# Edits to an antibody Fv against a Veillonella DUF2922 protein

The target was a DUF2922 domain-containing protein from unclassified Veillonella.

Target sequence: MAASTVVKKELHLVFTDTSKEEVNIVVAFPKEGVTKTEIDTVGQLMVEKDVLRGRKDQRLTNFQHGALVTTESTVVE

Starting heavy chain (HC) and light chain (LC), each numbered sequentially: VH: EVQLVESGGGLVQPGGSLRLSCAASGFDLSVFYIHWVRQAPGKGLEWVGWISTFFGDTDYADSVKGRFTISADTSKNTAYLQMNSLRAEDTAVYYCARREPPYSYWGQGTLVTVSS VL: DIQMTQSPSSLSASVGDRVTITCRASQDIDYELAWYQQKPGKAPKLLIYSYKNRYSGVPSRFSGSGSGTDFTLTISSLQPEDFATYYCQQDLESPRTFGQGTKVEIK

Modelled complex:
Amino acid sequence: MAASTVVKKELHLVFTDTSKEEVNIVVAFPKEGVTKTEIDTVGQLMVEKDVLRGRKDQRLTNFQHGALVTTESTVVE
Amino acid sequence: EVQLVESGGGLVQPGGSLRLSCAASGFDLSVFYIHWVRQAPGKGLEWVGWISTFFGDTDYADSVKGRFTISADTSKNTAYLQMNSLRAEDTAVYYCARREPPYSYWGQGTLVTVSS
Amino acid sequence: DIQMTQSPSSLSASVGDRVTITCRASQDIDYELAWYQQKPGKAPKLLIYSYKNRYSGVPSRFSGSGSGTDFTLTISSLQPEDFATYYCQQDLESPRTFGQGTKVEIK
């Protein structure tokens, strides 16, 4: 059985907004070799500078963590 | 680099409809809020509304609520402003802008004239 | 809604003058105040964000200050290219609102 697999890598930045709800913002593929320190710096800066808004135009209040999410999709034959 | 280009403006009669486009390049429309801001001739700036395709929500100024609809086609990296039941007071240059920080990137604007 | 009130509505000044434009919010907007410059026939350009930070490429003669509800844009030495209309804008919440504008004319 020959299958094709699509691998997708995303950086998920996890925040809390002013409604105290978790907000998961997906950033298109980051540079390879990105470090935890670099991710944490970016996430904290996004809160500090109010760069992006959560649902319903809510301010992001806290950066929780980043997660590198890898998704594999295999065609079923 | 980052660019926003509005199009679709023109002359329309009161009660008519018109759809404006905001073509984005240099960034992914689905990540940012896109705002529409308008300016009547000789007047100040007025916020019209925003869309976030990532969260699937919109909001509108009271003056246009129920008449205007903001949408987007992420495959074309383009936002739209559908304007219905147009009135003379809707005559303005319409800008789209990316929020980050506030409005660091604006299009050149497209003029909508609502006149008999 | 948060109303933004600019003062003055217009002013005339000479090259080299110090110009001050004020903006008052009807309620506390934290740090979420921006200043824009607009020349006739052009889109607004961001000058100041987060009430005090100059946007990239903005000359150092432009500065912002204030807090909470009262904000100021200062042009320390007016240049001929500074002839324009200036707007403040709160970016705290929808609806985003702008001051009515201050037209700066060169004598």
């Amino acid at each position: 059985m020959a299958a094709s697999t699509v691998v997708k890598k995303e950086l998920h930045l996890v925040f809390t907004d002013t409604s105290k709800e978790e907000v998961n913002i997906v950033v298109a593929f980051p540079k390879e070799g990105v470090t935890k320190t670099e991710i944490d710096t970016v996430g904290q800066l996004m809160v500090e500078k109010d760069v992006l808004r959560g649902r319903k135009d809510q301010r992001l209040t806290n950066f929780q963590h980043g997660a590198l999410v890898t998704t594999e999709s295999t065609v079923v034959e | 680099e980052v660019q926003l280009v509005e199009s679709g403006g023109g002359l329309v009669q009161p009660g008519g409809s018109l759809r404006l486009s905001c073509a984005a390049s240099g960034f992914d429309l689905s990540v940012f809020y896109i705002h529409w801001v308008r300016q009547a001739p000789g007047k100040g700036l007025e916020w019209v509304g925003w869309i976030s395709t990532f969260f699937g929500d919109t909001d509108y100024a009271d003056s246009v609520k129920g008449r205007f609809t903001i949408s987007a086609d992420t495959s074309k990296n383009t936002a739209y402003l559908q304007m219905n039941s147009l009135r003379a007071e809707d005559t303005a240059v319409y800008y789209c802008a990316r929020r980050e920080p506030p409005y660091s990137y604006w299009g050149q604007g497209t003029l909508v004239t609502v006149s008999s | 809604d948060i109303q933004m009130t600019q003062s003055p509505s217009s002013l005339s000044a000479s090259v080299g003058d110090r110009v001050t434009i004020t903006c008052r919010a009807s309620q506390d907007i934290d740090y979420e105040l921006a200043w824009y410059q607009q020349k006739p026939g052009k889109a607004p350009k961001l000058l100041i964000y987060s009430y005090k930070n100059r946007y990239s490429g903005v000359p150092s003669r432009f500065s912002g200050s204030g807090s909470g509800t009262d904000f100021t844009l200062t042009i320390s030495s007016l240049q001929p290219e500074d002839f324009a209309t200036y707007y403040c804008q709160q970016d705290l919440e929808s609806p985003r609102t702008f001051g009515q504008g201050t037209k700066v004319e060169i004598k």

Every structure and binding outcome below came from computation, and none from experiment.

## Trial 1

HC Phe54Ile/Phe55Glu/Arg99Trp was applied to the starting design, the first parent sequence. Phe54 had grazed target Asn24 and Val26, Phe55 had rested on target Val23, Gly54 and Arg55, and Arg99 had formed a salt bridge and a hydrogen bond with target Asp50.

The edits were predicted to impair binding severely. No reliable complex emerged, so the cause was unclear, although exchanging the ring of HC Phe55 for a charge plausibly contributed.

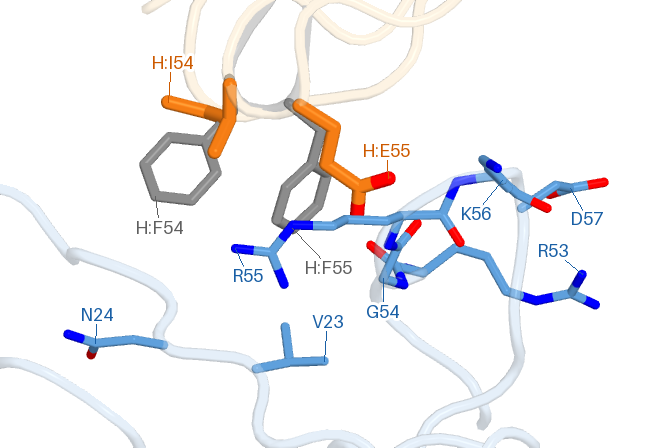
HC Phe55Glu/Phe54Ile overlaid on the parent pose near target Val23, Asn24 and Arg53 to Asp57, with old side chains gray, new ones orange and target residues blue. Each close-up shows one of several predicted models, with close polar atoms joined by dashes; the text follows the consensus of the predictions, so the two can differ.

## Trial 2

HC Phe55Ala was combined with LC Glu32Ser/Asp91Leu. HC Phe55 had covered target Val23, LC Glu32 had paired with target Arg53 and Arg59, and the LC Asp91 backbone had hydrogen-bonded to target Arg53.

The variant scored far below the parent sequence and could not be placed with confidence. Loss of the ring, the acidic groups or both may have been responsible.

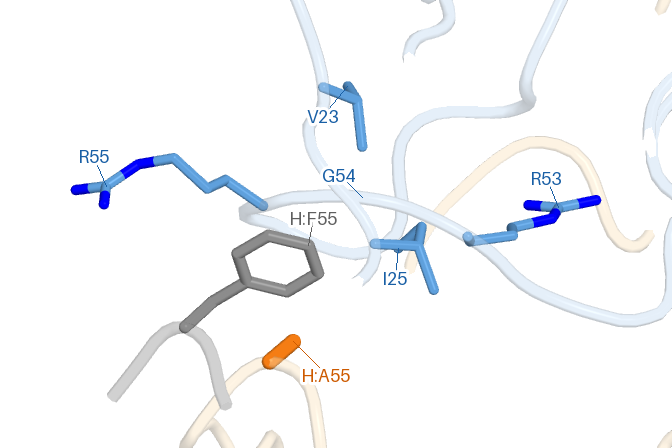
HC Phe55Ala beside target Val23, Ile25 and Arg53 to Arg55.

## Trial 3

The edits were HC Glu100Gly and LC Arg96Lys. The glutamate had no stable target contact, while the arginine had formed a salt bridge with target Asp57, close to the like charge of target Arg53.

The modelled interface improved, and the variant became the parent sequence. LC Lys96 kept the bridge and settled against target Asp57. New contacts joined HC Tyr33 to the target Lys56 backbone and LC Asp91 to target Arg53, although LC Leu92 lost its hold on the target. Removing an acid near target Asp50 may have helped, but neither edit was tested alone.

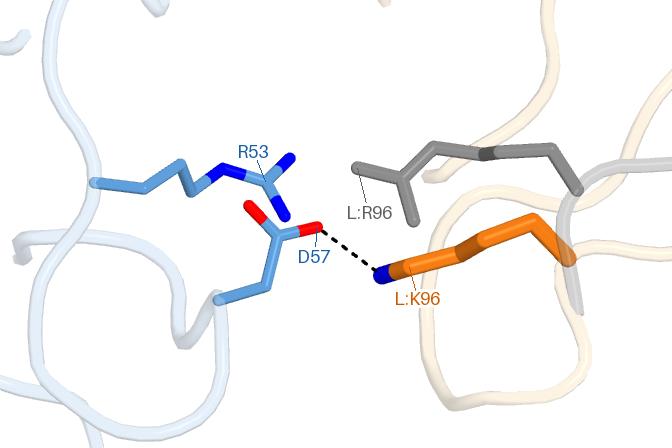
LC Arg96Lys with target Arg53 and Asp57.

## Trial 4

HC Tyr33Asp/Phe55Ile replaced two aromatic residues. Tyr33 had lain against target Arg53 and Asp57 and hydrogen-bonded to the backbone of target Gly54, Lys56 and Asp57. Phe55 had contacted the same loop and target Val23.

The calculation strongly disfavored the pair and gave no dependable binding geometry. The shorter side chains probably could not hold the loop as the rings had.

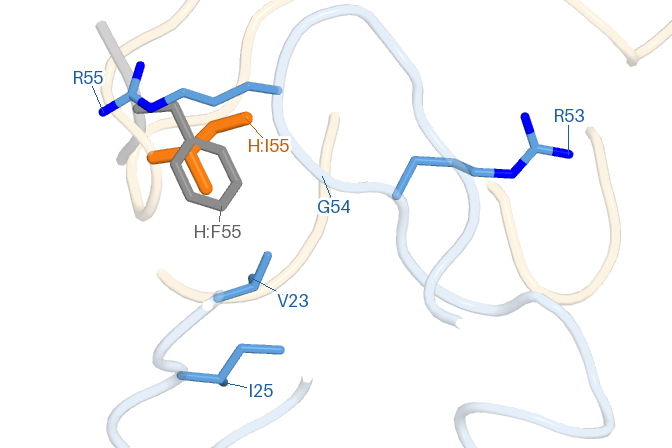
HC Phe55Ile near target Val23, Ile25 and Arg53 to Arg55.

## Trial 5

HC Val31Ile enlarged a CDR-H1 residue that had lightly contacted target Ile25, Val26, Val27 and Leu52.

Predicted binding was essentially unchanged, and the parent sequence was kept. Isoleucine only skimmed target Val26, Val27 and Leu52, suggesting that its extra carbon buried little additional surface.

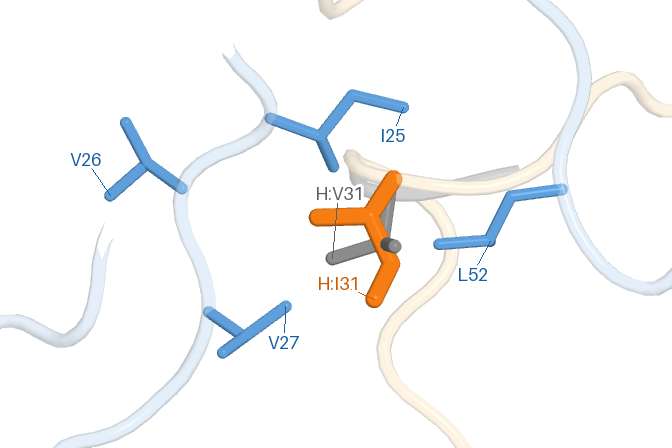
HC Val31Ile facing target Ile25, Val26, Val27 and Leu52.

## Trial 6

HC Val31Ile, at the same hydrophobic patch, was paired with LC Glu93Ser, at a CDR-L3 position without persistent target contact.

The variant scored level with the parent sequence and was not adopted. The isoleucine again made only glancing contacts, and the serine found no partner, consistent with a peripheral role for LC position 93.

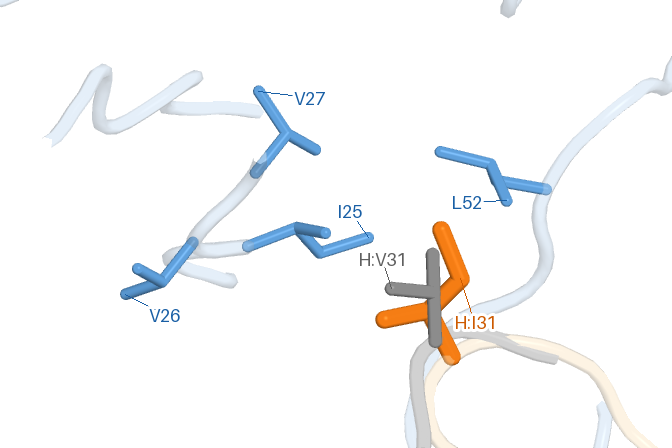
HC Val31Ile alongside target Ile25 to Val27 and Leu52.

## Trial 7

HC Pro102Ala accompanied LC Tyr31Asp/Asp91Glu. The proline had rested on target Asp50 and the tyrosine on target Arg59. LC Asp91 had engaged target Arg53 through a salt bridge and its own backbone, while lying near the acidic target Asp50 and Asp57.

These edits were predicted to boost binding and were carried forward. LC Asp31 formed a salt bridge with target Arg59. LC Glu91 kept the backbone bond and lost the bridge, but no longer lay near target Asp57. HC Ala102 eased away from target Asp50, while HC Val31 and Arg99 gained packing. Better charge matching was a plausible explanation, though individual contributions were unresolved.

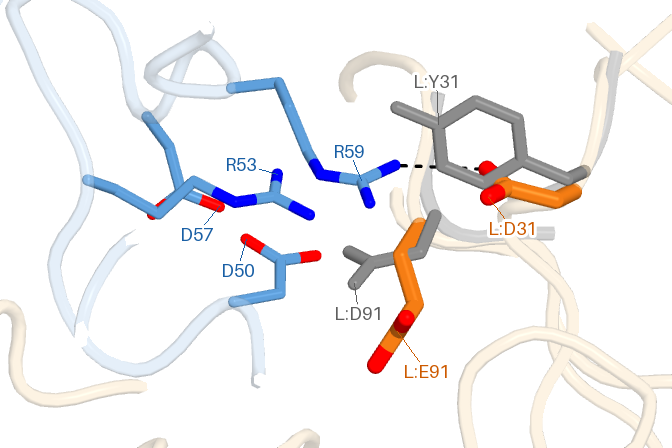
LC Asp91Glu/Tyr31Asp with target Asp50, Arg53, Asp57 and Arg59.

## Trial 8

This trial introduced HC Phe32Tyr/Asp57Glu/Gly100Tyr. Phe32 had contacted target Leu52, HC Asp57 had hydrogen-bonded to the target Lys56 backbone, and Gly100 had just reached target Val51.

The modelled interface deteriorated sharply. HC Glu57 added a salt bridge to target Arg55 and HC Tyr100 pressed against target Val51, but HC Val31, Tyr33 and Phe54 lost packing against target Val27, Lys56 and Asn24, respectively. The larger side chains may have gained local contacts at the expense of the overall fit.

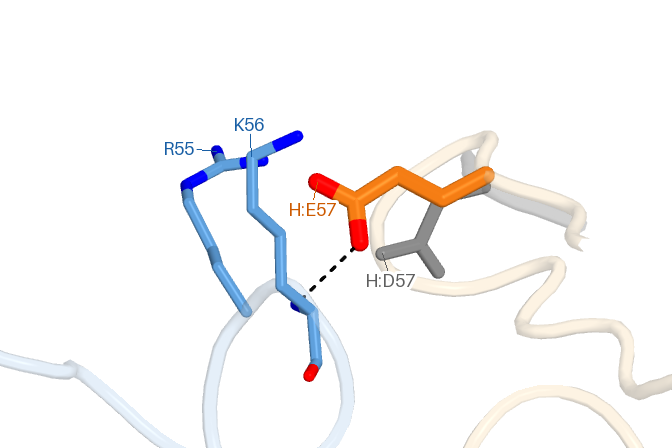
HC Asp57Glu beside target Arg55 and Lys56.

## Trial 9

HC Arg99Glu reversed a charge in CDR-H3. The arginine had formed a salt bridge and a hydrogen bond with target Asp50 and had lain against target Val51 and Arg53.

The calculation registered little difference, and the parent sequence stood. Glutamate lost those contacts and sat near target Asp57, while HC Pro101 met target Asp50. Relief of repulsion from target Arg53 may have offset the losses.

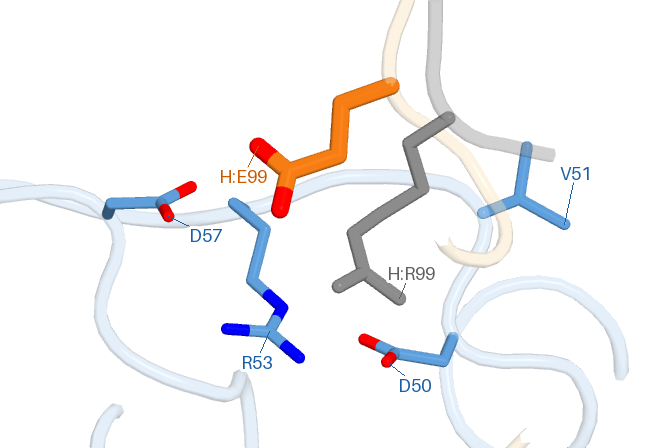
HC Arg99Glu among target Asp50, Val51, Arg53 and Asp57.

## Trial 10

HC His35Gln/Trp50Asn placed amides where histidine had brushed target Asp57 and tryptophan had covered target Lys56 and Asp57.

Predicted binding held steady, and neither edit was retained. Both amides hydrogen-bonded to target Asp57, and LC Lys96 gained a bond to that residue's backbone. Polar contacts apparently compensated for the missing ring.

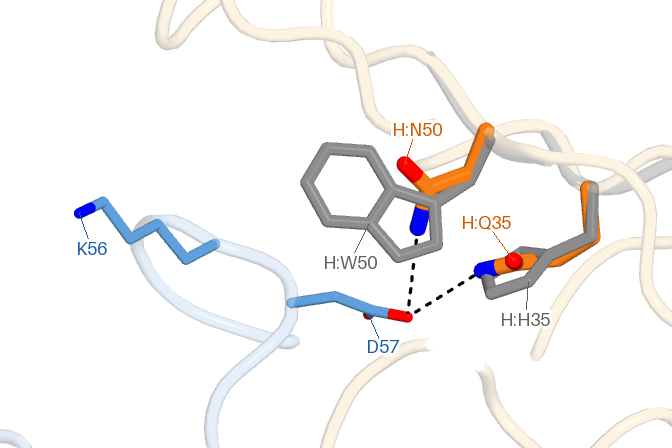
HC Trp50Asn/His35Gln near target Lys56 and Asp57.

## Trial 11

HC Val31Asp changed a residue that by now sat against target Val27.

This single edit was predicted to diminish binding greatly. Aspartate made only marginal contact with target Leu52, and HC Arg99 lost its packing and hydrogen bond to target Asp50, though it gained a bridge to target Asp57. A carboxylate is costly to strip of water and probably suited this hydrophobic patch poorly, whereas isoleucine had been tolerated.

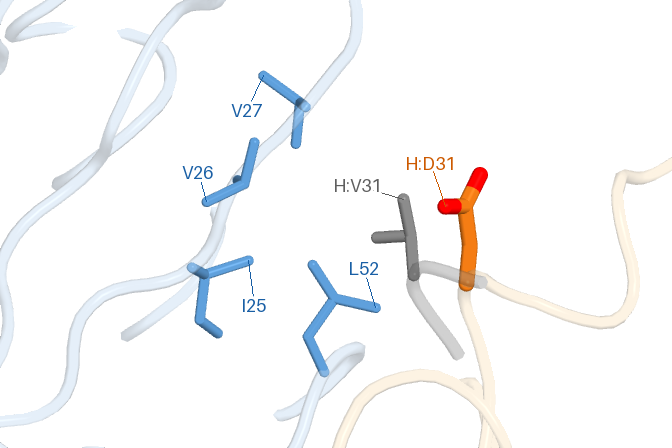
HC Val31Asp with target Ile25, Val26, Val27 and Leu52.

## Trial 12

HC Phe54Gln replaced a CDR-H2 ring lying along the target strand at Asn24, Ile25 and Val26.

The edit was favored by the calculation and entered the parent sequence. Glutamine stayed against target Ile25 and Val26 and added a hydrogen bond to the Val26 backbone. Its amide likely satisfied an exposed polar group on the strand, which a phenyl ring could not do.

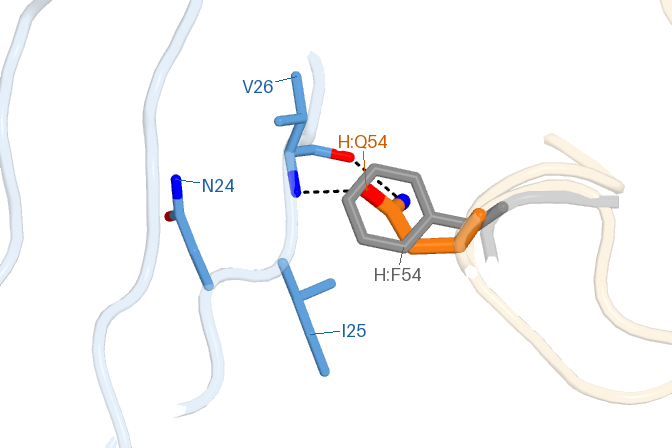
HC Phe54Gln along target Asn24, Ile25 and Val26.

## Trial 13

HC Gly100Trp put an indole where glycine had made faint contact with target Val51.

The variant scored below the parent sequence. Tryptophan lay against target Met46 and Val51, so the contacts alone did not explain the decline. CDR-H3 may have benefited from the small size or backbone freedom of glycine.

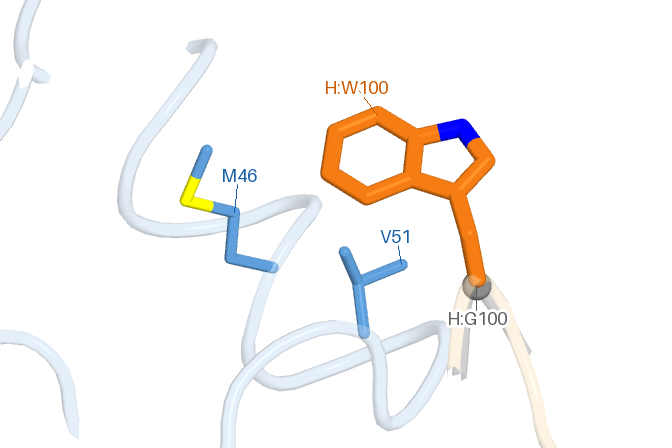
HC Gly100Trp beside target Met46 and Val51.

## Trial 14

HC Val31Asp/Gln54Phe/Asp57Glu altered the residue resting on target Val27 and the two that had hydrogen-bonded to the backbone of target Val26 and Lys56.

A large loss of binding was predicted. HC Asp31 made only weak contacts, HC Phe54 lacked the strand hydrogen bond, and HC Phe55 left target Ile25. HC Glu57 again paired with target Arg55, without rescuing the design. The aspartate at HC position 31, damaging alone in trial 11, was a likely contributor.

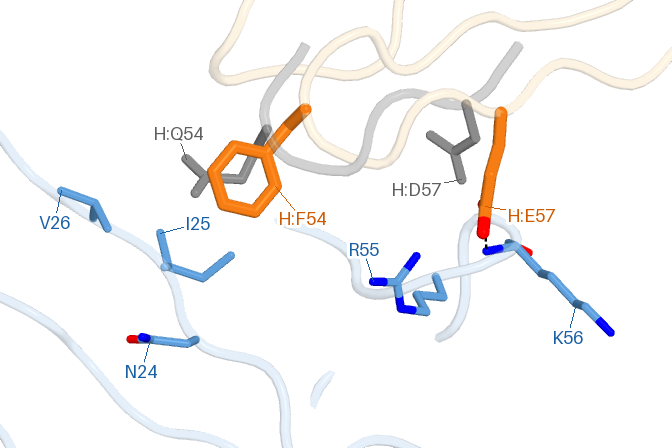
HC Gln54Phe/Asp57Glu with target Asn24 to Val26, Arg55 and Lys56.

## Trial 15

HC Tyr33Gly/Gln54Phe was tested with LC Ser50Val. The tyrosine had held the target loop between Arg53 and Asp57, the glutamine had bonded to target Val26, and the serine had grazed target Arg59.

The combination scored far below the parent sequence. HC Gly33 made no lasting contact, HC Phe54 lay on the strand without a hydrogen bond, and LC Val50 only brushed target Asp50 and Arg59. Losing hydrogen bonds to both loop and strand probably outweighed the contacts gained elsewhere.

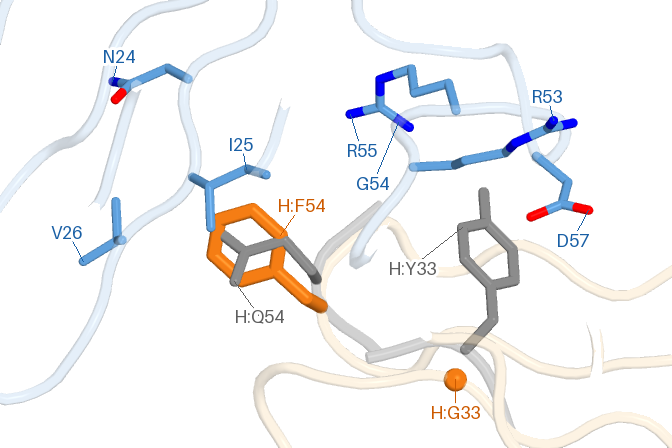
HC Gln54Phe/Tyr33Gly near target Asn24 to Val26, Arg53 to Arg55 and Asp57.

## Trial 16

HC Phe55Gly/Asp57Pro was joined by LC Tyr49Arg. HC Phe55 had spanned target Val23, Ile25, Gly54 and Arg55, and HC Asp57 had bonded to the target Lys56 backbone. The framework tyrosine had lightly touched target Lys49.

The edits were heavily disfavored by the calculation. Both HC positions disengaged, HC Tyr33 lost part of its hold on the loop, and LC Arg49 lay against the like-charged target Lys49. Lost packing and added repulsion may both have mattered.

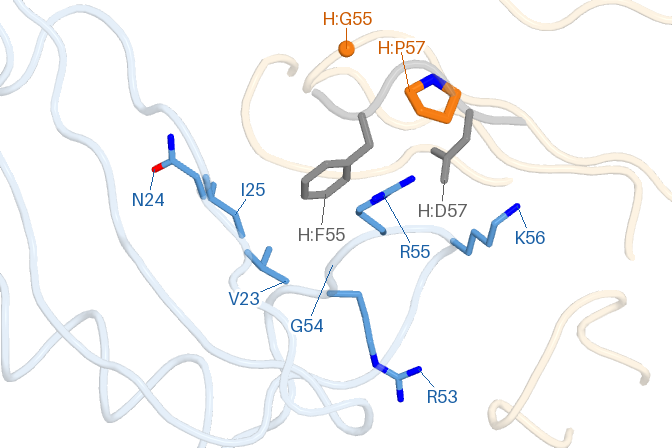
HC Phe55Gly/Asp57Pro beside target Val23 to Ile25 and Arg53 to Lys56.

## Trial 17

HC Phe32Tyr/Trp50Arg was combined with LC Lys96Arg. The phenylalanine had contacted target Leu52, the tryptophan had covered target Lys56 and Asp57, and the lysine had paired with target Asp57.

The modelled interface fared about the same, and the parent sequence was retained. Each replacement preserved those contacts. LC Arg96 and HC His35 gained hydrogen bonds to target Asp57, while HC Asp57 lost its bond to target Lys56, suggesting an even exchange.

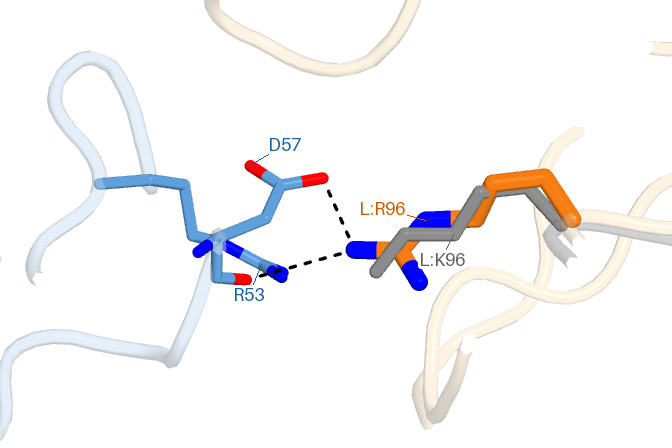
LC Lys96Arg with target Arg53 and Asp57.

## Final design and target preferences

The best design came from trial 12 and scored far above the start. It carried HC Phe54Gln/Glu100Gly/Pro102Ala and LC Tyr31Asp/Asp91Glu/Arg96Lys.

Final sequence: VH: EVQLVESGGGLVQPGGSLRLSCAASGFDLSVFYIHWVRQAPGKGLEWVGWISTQFGDTDYADSVKGRFTISADTSKNTAYLQMNSLRAEDTAVYYCARRGPAYSYWGQGTLVTVSS VL: DIQMTQSPSSLSASVGDRVTITCRASQDIDDELAWYQQKPGKAPKLLIYSYKNRYSGVPSRFSGSGSGTDFTLTISSLQPEDFATYYCQQELESPKTFGQGTKVEIK

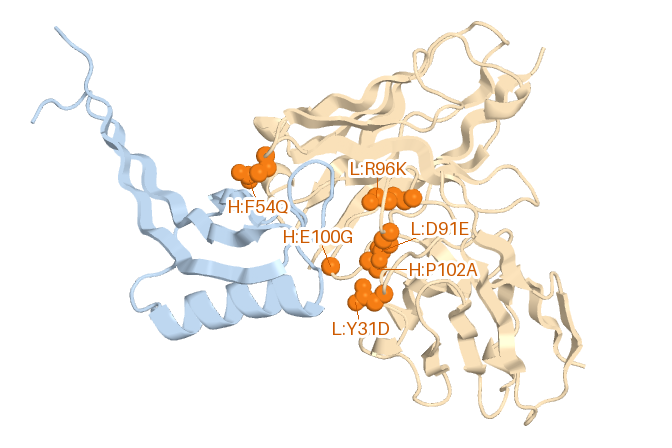
The final complex, with the target pale blue, the binder pale orange and side chains differing from the start as orange spheres.

The predictions favored a binder that held both the target strand from Val23 to Val27 and the charged loop from Asp50 to Arg59. Aromatic HC Tyr33 and Phe55 appeared central: every variant replacing either fared far worse, although each carried other edits too. Along the strand, the calculations preferred an aliphatic residue at HC position 31 and a glutamine reaching the target backbone at HC position 54.

Around the loop, the favored design presented acidic LC Asp31 and Glu32 to the target arginines, the LC Glu91 backbone to target Arg53, and a basic residue at LC position 96 to target Asp57. It kept a ring at HC position 32 against target Leu52 and small residues at HC positions 100 and 102. HC positions 50 and 99 tolerated quite different chemistry despite their contacts.

The predictions argued against an acid at HC position 31, a bulky ring at HC position 100, and removal of the rings at HC positions 33 and 55.